# Nanobody variants against a Bacillaceae YozE SAM-like domain-containing protein

Target, a YozE SAM-like domain-containing protein from Bacillaceae: MVTKNGSKLSKTYFKSYMQLVMSSREFSLDEARAYAFAEIFQNDETTNGPASFEQFELAYEEMVAEQDLSN

Starting nanobody (VHH): QVQLQESGGGLVQPGGSLRLSCAASGFTESDYNDYWVRQAPEKGLEWVSVIRWYYGHKLYADSVKGRFTVSRDNAKNTLYLQMNSLKPEDAAQYYCAKRLFIGNEKYTIVRGQGTQVTVSS

The two are predicted to dock like this:
């Protein structure tokens, strides 16, 4: 297993990841979030450090606003 | 039927403060997250803050972190946004919204009419 110890995954990375999962798998945003959390974090918010998990949460909330709270 | 009404907007100088309120009426018991979002002229909607129903967790956009504080008074069914150290780039129409999970990855959304915040010297 290769880990990204000491590296912060960006909000942009997580948004792109979840967008791709939604389009390629026909997932909702919340299904894509669950998929990304399982695949990238192994269902453990500490797996890639607290800074990366914070970026993941920010990505999700921005996407909620863009998708659900607009229009 | 839930209705939301924002208030507290106005004109303020840079560095000033405002407190926005979002009064909910017609609310029934349910699990929901409370949002603040904003929209400047000719811009897309920007997420500002959320309070999650579970544990009451609060998150903020990086652009407002440390300057804005979201809070909620459940007895009054009112959501607040305390905005300090306001900047010209904070000028926008501010909306509150409730996002309620209704099962099968579906949500009910209610958004208010908005309140204008103007920041100018």
């Amino acid at each position: 297993m290769v880990t990204k110890n000491g590296s912060k995954l960006s909000k942009t990375y997580f948004k792109s990841y979840m967008q791709l999962v939604m389009s390629s798998r026909e997932f909702s945003l919340d299904e894509a979030r669950a998929y990304a959390f399982a695949e990238i974090f192994q269902n453990d918010e500490t797996t890639n450090g607290p800074a990366s998990f914070e970026q993941f949460e920010l990505a999700y909330e921005e996407m909620v606003a863009e998708q659900d709270l607009s229009n | 039927q839930v209705q939301l009404q924002e208030s507290g907007g106005g004109l303020v100088q840079p560095g000033g403060s405002l407190r926005l309120s979002c009064a909910a009426s017609g609310f029934t018991e349910s699990d929901y997250n409370d949002y603040w979002v904003r929209q400047a002229p000719e811009k897309g909607l920007e997420w500002v803050s959320v309070i999650r129903w579970y544990y009451g967790h609060k998150l903020y956009a990086d652009s407002v972190k440390g300057r804005f504080t979201v809070s909620r008074d459940n007895a009054k069914n009112t959501l607040y946004l305390q905005m300090n150290s306001l900047k010209p780039e904070d000028a926008a129409q501010y909306y509150c919204a409730k996002r309620l999970f209704i099962g099968n990855e579906k949500y009910t959304i209610v958004r208010g009419q908005g309140t204008q915040v103007t920041v100018s010297s």

The site was a mostly helical, strongly acidic surface of the target. It included E54, E57, E61, E62 and D68, interspersed with the nonpolar L58, V64, A65 and L69, together with D30 and E31 from earlier in the chain. Residues are numbered sequentially along each chain, without an antibody numbering scheme.

In the starting model, binder Y35 in CDR1 and V50 and R52 in CDR2 gathered around target E61, while CDR3 reached from target D30 to D68 and L69. The framework also took part: binder W47 lay against target L58, E61, E62 and A65, binder L45 and R111 met target L69, and binder K65 paired with target E54.

All structures and outcomes here were computed, and none was checked by experiment. Each step edited the binder of the current lead, meaning the best design up to that point, and was compared with it.

## Step 1: Y35W

Enlarging the CDR1 tyrosine with Y35W was strongly disfavored by the calculation. Binder Y35 had hydrogen-bonded to target E61 and rested against target E61, V64 and L69. With tryptophan, the nanobody could not be placed reliably. The indole is bulkier and has no hydroxyl, so it probably suited neither the available space nor the neighboring carboxylate.

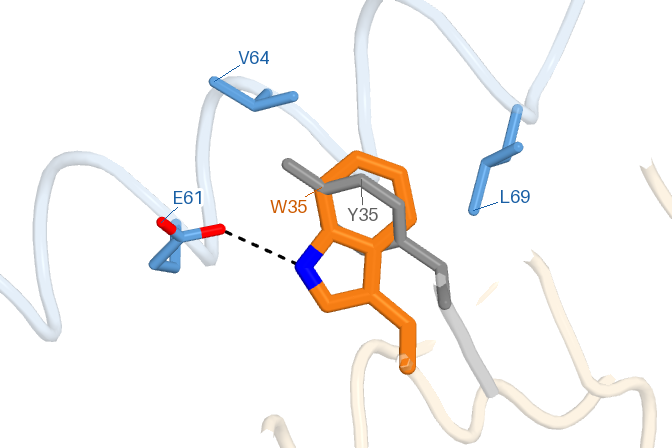
Y35W beside target E61, V64 and L69, with the old side chain in gray, the new one in orange and target residues in blue. These views use one predicted model apiece and draw its polar contacts as dashes; the text counts only contacts that most of the models share.

## Step 2: V50K, E105N and I109Y

A variant combining V50K in CDR2 with E105N and I109Y in CDR3 ranked far lower than the starting design. Binder V50 had packed against target E61, binder E105 had sat near the like-charged target E31, and binder I109 had covered target D68 and L69. No trustworthy complex emerged. Larger side chains at 50 and 109 may have crowded the interface, but the three effects could not be separated.

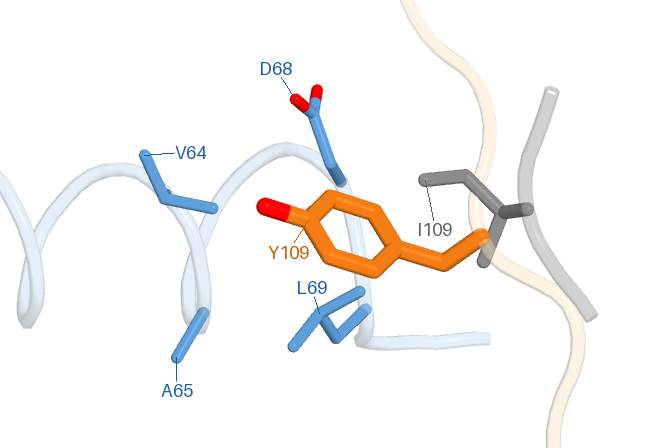
I109Y near target V64, A65, D68 and L69, with the variant laid onto the earlier design's pose.

## Step 3: Y35V

With Y35V in CDR1, predicted affinity fell sharply. The binding arrangement again became uncertain. Valine cannot reproduce the hydrogen bond to target E61 and is probably too short to span target V64 and L69. Together with step 1, this suggested that the position needed tyrosine's particular combination of size and polar tip.

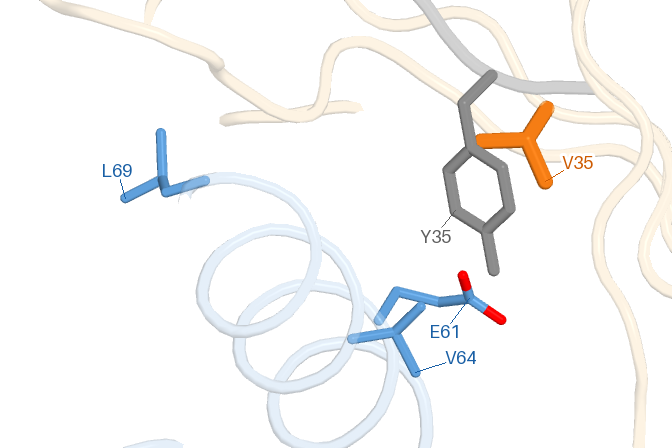
Y35V with target E61, V64 and L69.

## Step 4: F101Q

The CDR3 edit F101Q was favored by the calculation, and the variant became the current lead. Neither side chain made a persistent contact with the target. Elsewhere, binder E105 gained a hydrogen bond to target S28, binder R99 lost its salt bridge to target D30 and hydrogen bond to target Y60, and binder Y107 stopped packing against target D30. These changes did not readily explain the gain.

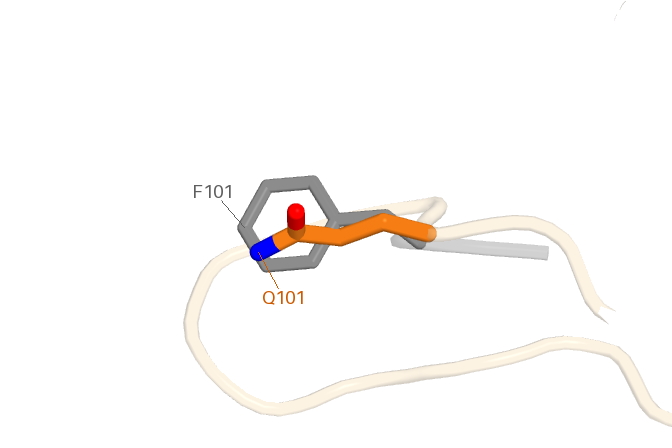
F101Q, with no target residue close enough to be drawn.

## Step 5: R99M

R99M, also in CDR3, was far inferior by the score. In the current lead, binder R99 formed a salt bridge with target D68 and lay along target V64 and D68. The methionine variant had no dependable placement. Methionine keeps a long, flexible chain but drops the charge, so packing alone appeared insufficient here.

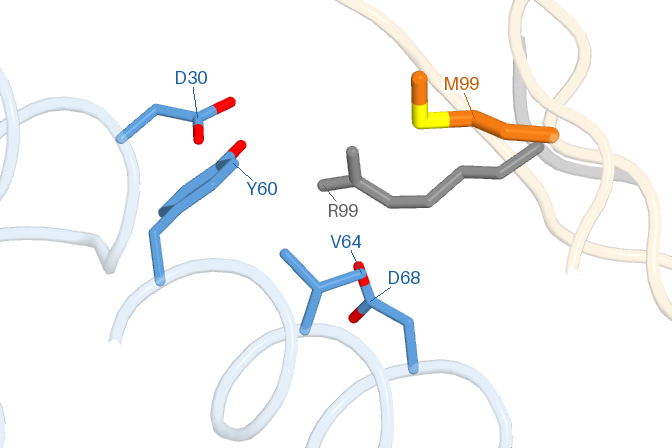
R99M superimposed on the earlier design's pose, with target D30, Y60, V64 and D68.

## Step 6: H57A, L59H and R99H

When H57A and L59H in CDR2 were joined by R99H, the modelled interface deteriorated severely. Binder H57 had only grazed target E57, binder L59 had packed against it, and binder R99 had paired with target D68. The new model was too uncertain to assign contacts. Histidine is shorter than arginine and mostly neutral, making R99H a plausible cause, although the CDR2 edits may have contributed.

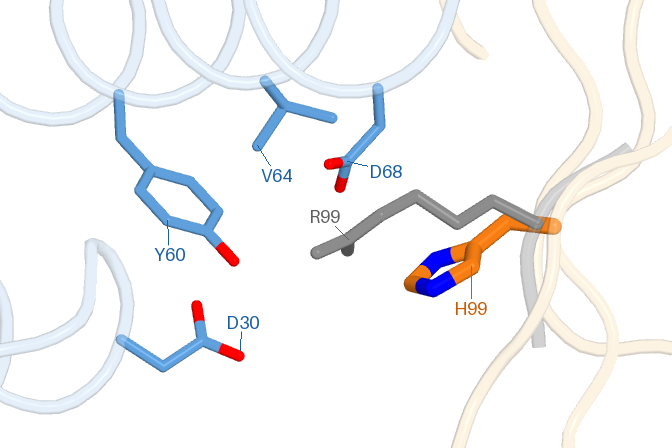
R99H overlaid on the earlier design's pose, among target D30, Y60, V64 and D68.

## Step 7: R52H, R99M and E105T

Together, R52H, R99M and E105T brought a large drop in predicted affinity. The edits removed the arginines that bridged to target E57, E61 and D68, along with the glutamate that hydrogen-bonded to target S28. No convincing pose was found. R99M alone had already caused a large loss, so this step revealed little about the other two edits.

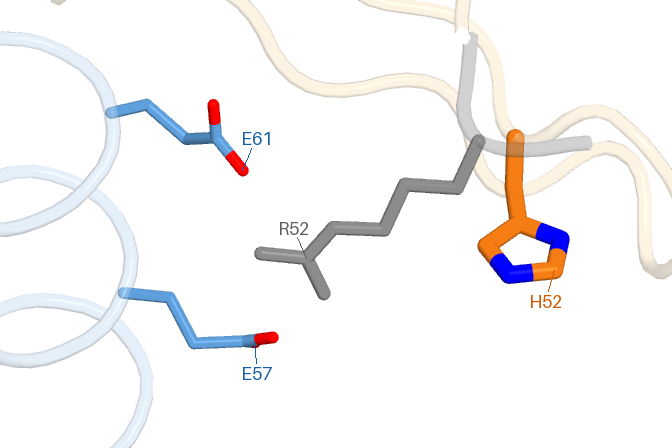
R52H next to target E57 and E61, with the variant placed on the earlier design's pose.

## Step 8: E105G

E105G in CDR3 left the ranking essentially unchanged, and the current lead was kept. Binder E105 had hydrogen-bonded to target S28 while lying close to the acidic target D30 and E31, whereas glycine merely brushed S28. Binder R99 regained its links to target D30 and Y60, and binder Q101 settled against target D30, but binder Y107 lost its hydrogen bond to that aspartate. The gains, including relief of charge repulsion, may have offset the losses.

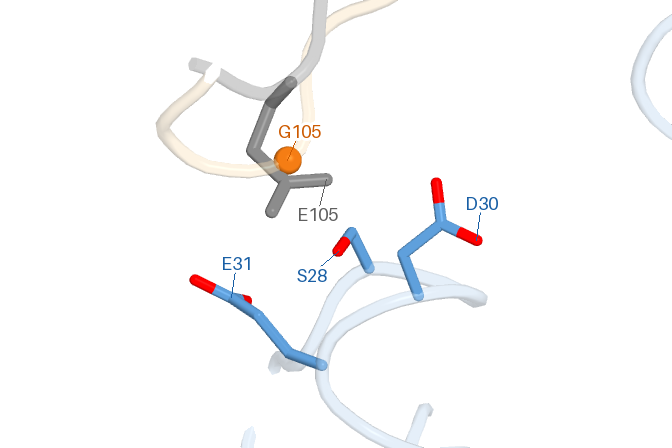
E105G with target S28, D30 and E31.

## Step 9: R99Y

The calculation heavily disfavored R99Y. Tyrosine hydrogen-bonded to target D30 but gave up the arginine's salt bridge to target D68 and its packing along target V64 and D68. Binder Q101 gained contact with target D30, while binder E105 and Y107 lost their hydrogen bonds to target S28 and D30, respectively. A neutral hydrogen bond seemed a poor substitute for a positive charge between two aspartates.

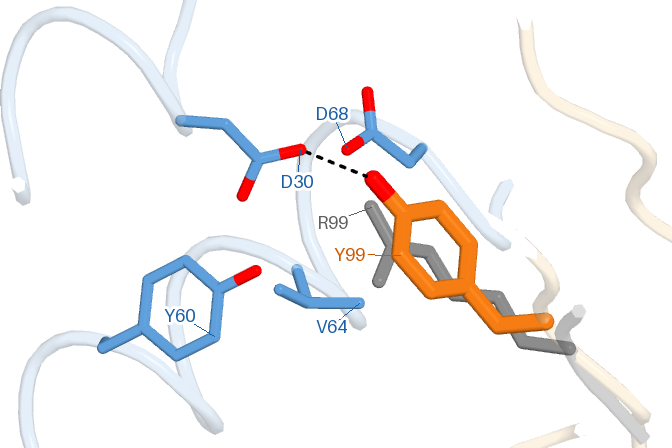
R99Y with target D30, Y60, V64 and D68.

## Step 10: H57N, R99W and I109Y

The variant carrying H57N, R99W and I109Y ranked far below the current lead. Binder R99 and I109 had both contacted target D68, and binder H57 had skimmed target E57. The prediction did not settle on a reliable complex. Losing the charge at 99 fitted the earlier results, and two large rings in CDR3 may have added crowding, but no edit was isolated.

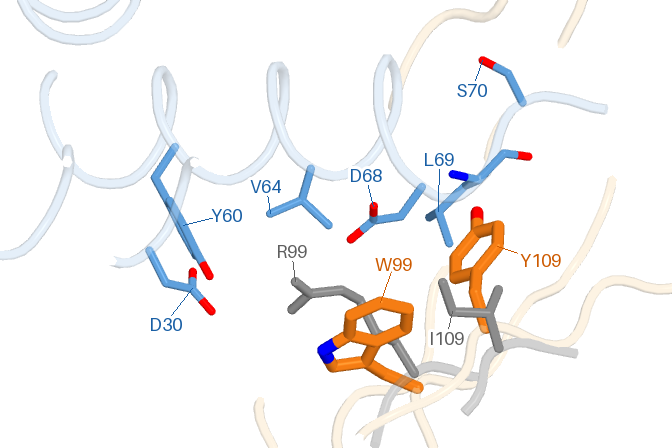
R99W and I109Y laid onto the earlier design's pose, with target D30, Y60, V64, D68, L69 and S70.

## Step 11: R52N

Predicted affinity fell with R52N in CDR2. Binder R52 had formed salt bridges with target E57 and E61, whereas asparagine offered only a hydrogen bond to E61, and the pose shifted. Binder N33, V37 and L45 picked up contacts with target E61, L69 and N71, respectively, but binder Y35 lost its hold on target E61 and binder L45 left target S70. The new contacts apparently did not make up for a long, charged side chain reaching both glutamates.

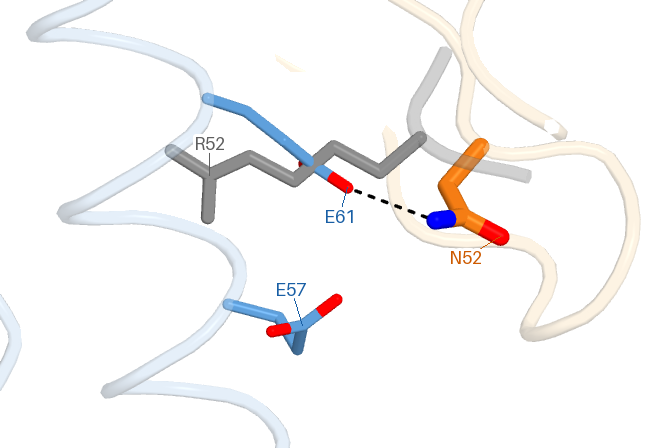
R52N with target E57 and E61, the old binder laid onto the new pose.

## Step 12: L59Y, E105G and I109M

The combination of L59Y, E105G and I109M was inferior by the score. Tyrosine at binder position 59 extended the packing from target E57 to L58, and methionine at 109 extended it from target D68 to L69. Glycine at 105 made no lasting contact. Binder R99 recovered target D30 and Y60, and binder V37 reached target L69.

However, binder K65 lost its salt bridge to target E54, and binder Y35 and L45 lost packing against target L69 and S70, respectively. Since E105G alone had been neutral, one of the other edits, or the combination, probably unsettled these contacts.

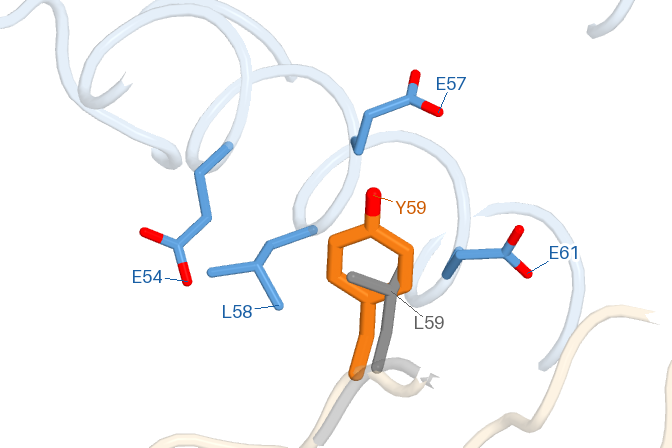
L59Y with target E54, E57, L58 and E61.

## Step 13: H57R, E105G and I109M

With H57R, E105G and I109M, the modelled interface improved, and all three edits joined F101Q in the current lead. Where binder H57 had scarcely reached target E57, arginine formed a salt bridge. Binder G105 made a backbone hydrogen bond to target S28 without bringing an acid near target D30 and E31, and packing at binder position 109 moved from target D68 to L69. As in step 8, binder R99 regained target D30 and Y60, and binder Q101 met target D30 while binder Y107 let go of it.

This variant differed from that of step 12 only at binder positions 57 and 59. The contrast pointed to a benefit from arginine at 57, a cost from tyrosine at 59, or both.

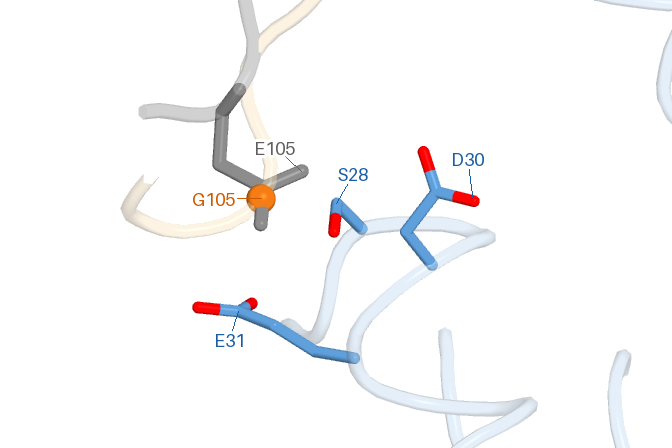
E105G alongside target S28, D30 and E31.

## Step 14: R57L

R57L in CDR2 ranked much lower than the current lead. The salt bridge to target E57 gave way to a glancing contact from leucine. This single edit supported the inference that a long, positive side chain at binder position 57 was valuable opposite that glutamate.

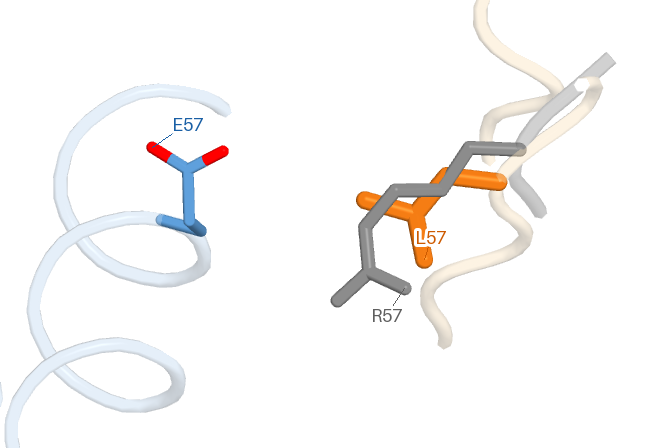
Binder edit R57L beside target E57.

## Step 15: Y55G

Predicted affinity rose with Y55G in CDR2, and the edit was carried into the current lead. Neither tyrosine nor glycine touched the target consistently, so the contacts offered no explanation. Glycine might have eased the turn between binder R52 and R57, but that remained conjecture.

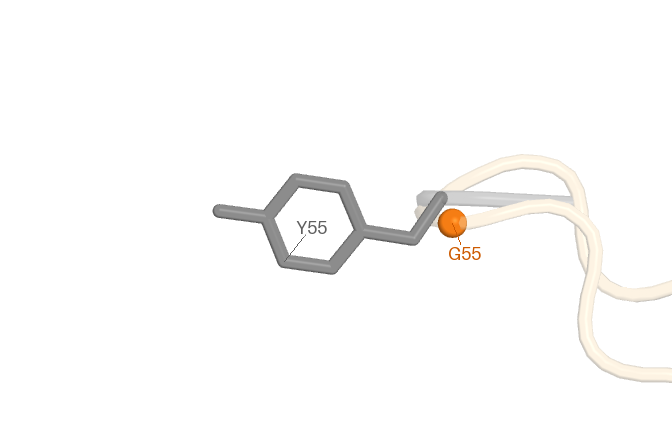
Y55G, with no target residue near enough to be shown.

## Step 16: L59K, Q101E and Y107N

Introducing L59K, Q101E and Y107N made the modelled interface deteriorate markedly, and the current lead stood. Lysine at binder position 59 replaced packing against target E57 with a salt bridge, but binder R52 lost its own bridge to that glutamate and came near the like-charged target R33. Binder Q101 had rested against target D30, whereas glutamate only skirted target D30, R33 and Y60. Asparagine at 107 lost the tyrosine's hydrogen bond and packing with target D68, and binder W47 parted from target A65.

An added acid near target D30, the missing tyrosine and competition for target E57 were all plausible causes, but they were not tested separately.

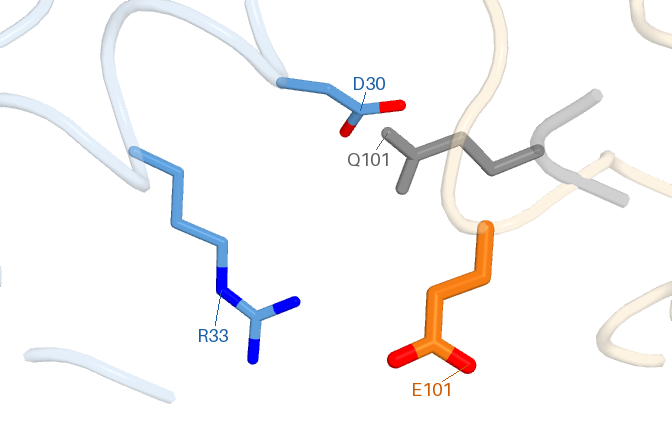
Q101E with target D30 and R33.

## The best design and what the target favors

The design from step 15 was the best overall and ranked far higher than the start. It carried Y55G, H57R, F101Q, E105G and I109M, and its interface was predicted with confidence.

Final nanobody: QVQLQESGGGLVQPGGSLRLSCAASGFTESDYNDYWVRQAPEKGLEWVSVIRWYGGRKLYADSVKGRFTVSRDNAKNTLYLQMNSLKPEDAAQYYCAKRLQIGNGKYTMVRGQGTQVTVSS

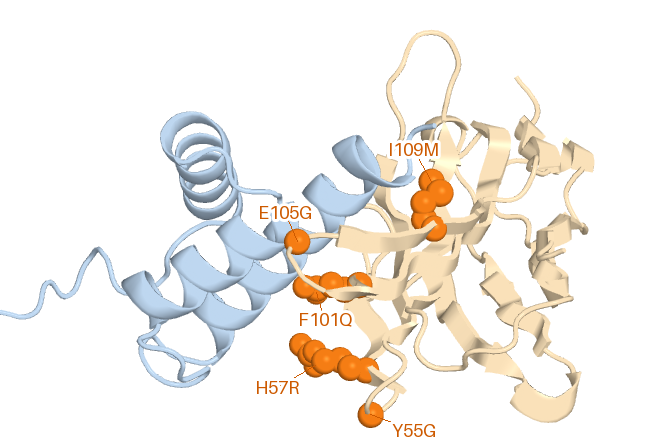
The whole final complex, with the target in pale blue, the binder in pale orange and side chains that differ from the start as orange spheres.

The predictions favored long, positive side chains facing the target's acids. Binder R52 bridged target E57 and E61, binder R57 paired with target E57, and binder R99 linked target D30 and D68 while hydrogen-bonding to target Y60. Replacing any one of these arginines lowered predicted affinity. Binder position 35 favored tyrosine, which bonded to target E61 while covering target V64 and L69.

Nonpolar binder residues L45, W47, V50, L59, A97 and M109 supplied packing, binder Y107 held target D68, and binder K65 and R111 added polar contacts, although none of these was tested alone. At the margins, the calculation preferred glycine at binder position 55 and glutamine at 101 to the original aromatic residues, and it tolerated glycine at 105.

The predictions argued against neutral replacements for binder R52, R57 and R99, and against tryptophan or valine at 35. More tentatively, because these edits came in groups, they also discouraged tyrosine at binder positions 59 and 109 and an acid at 101 beside target D30.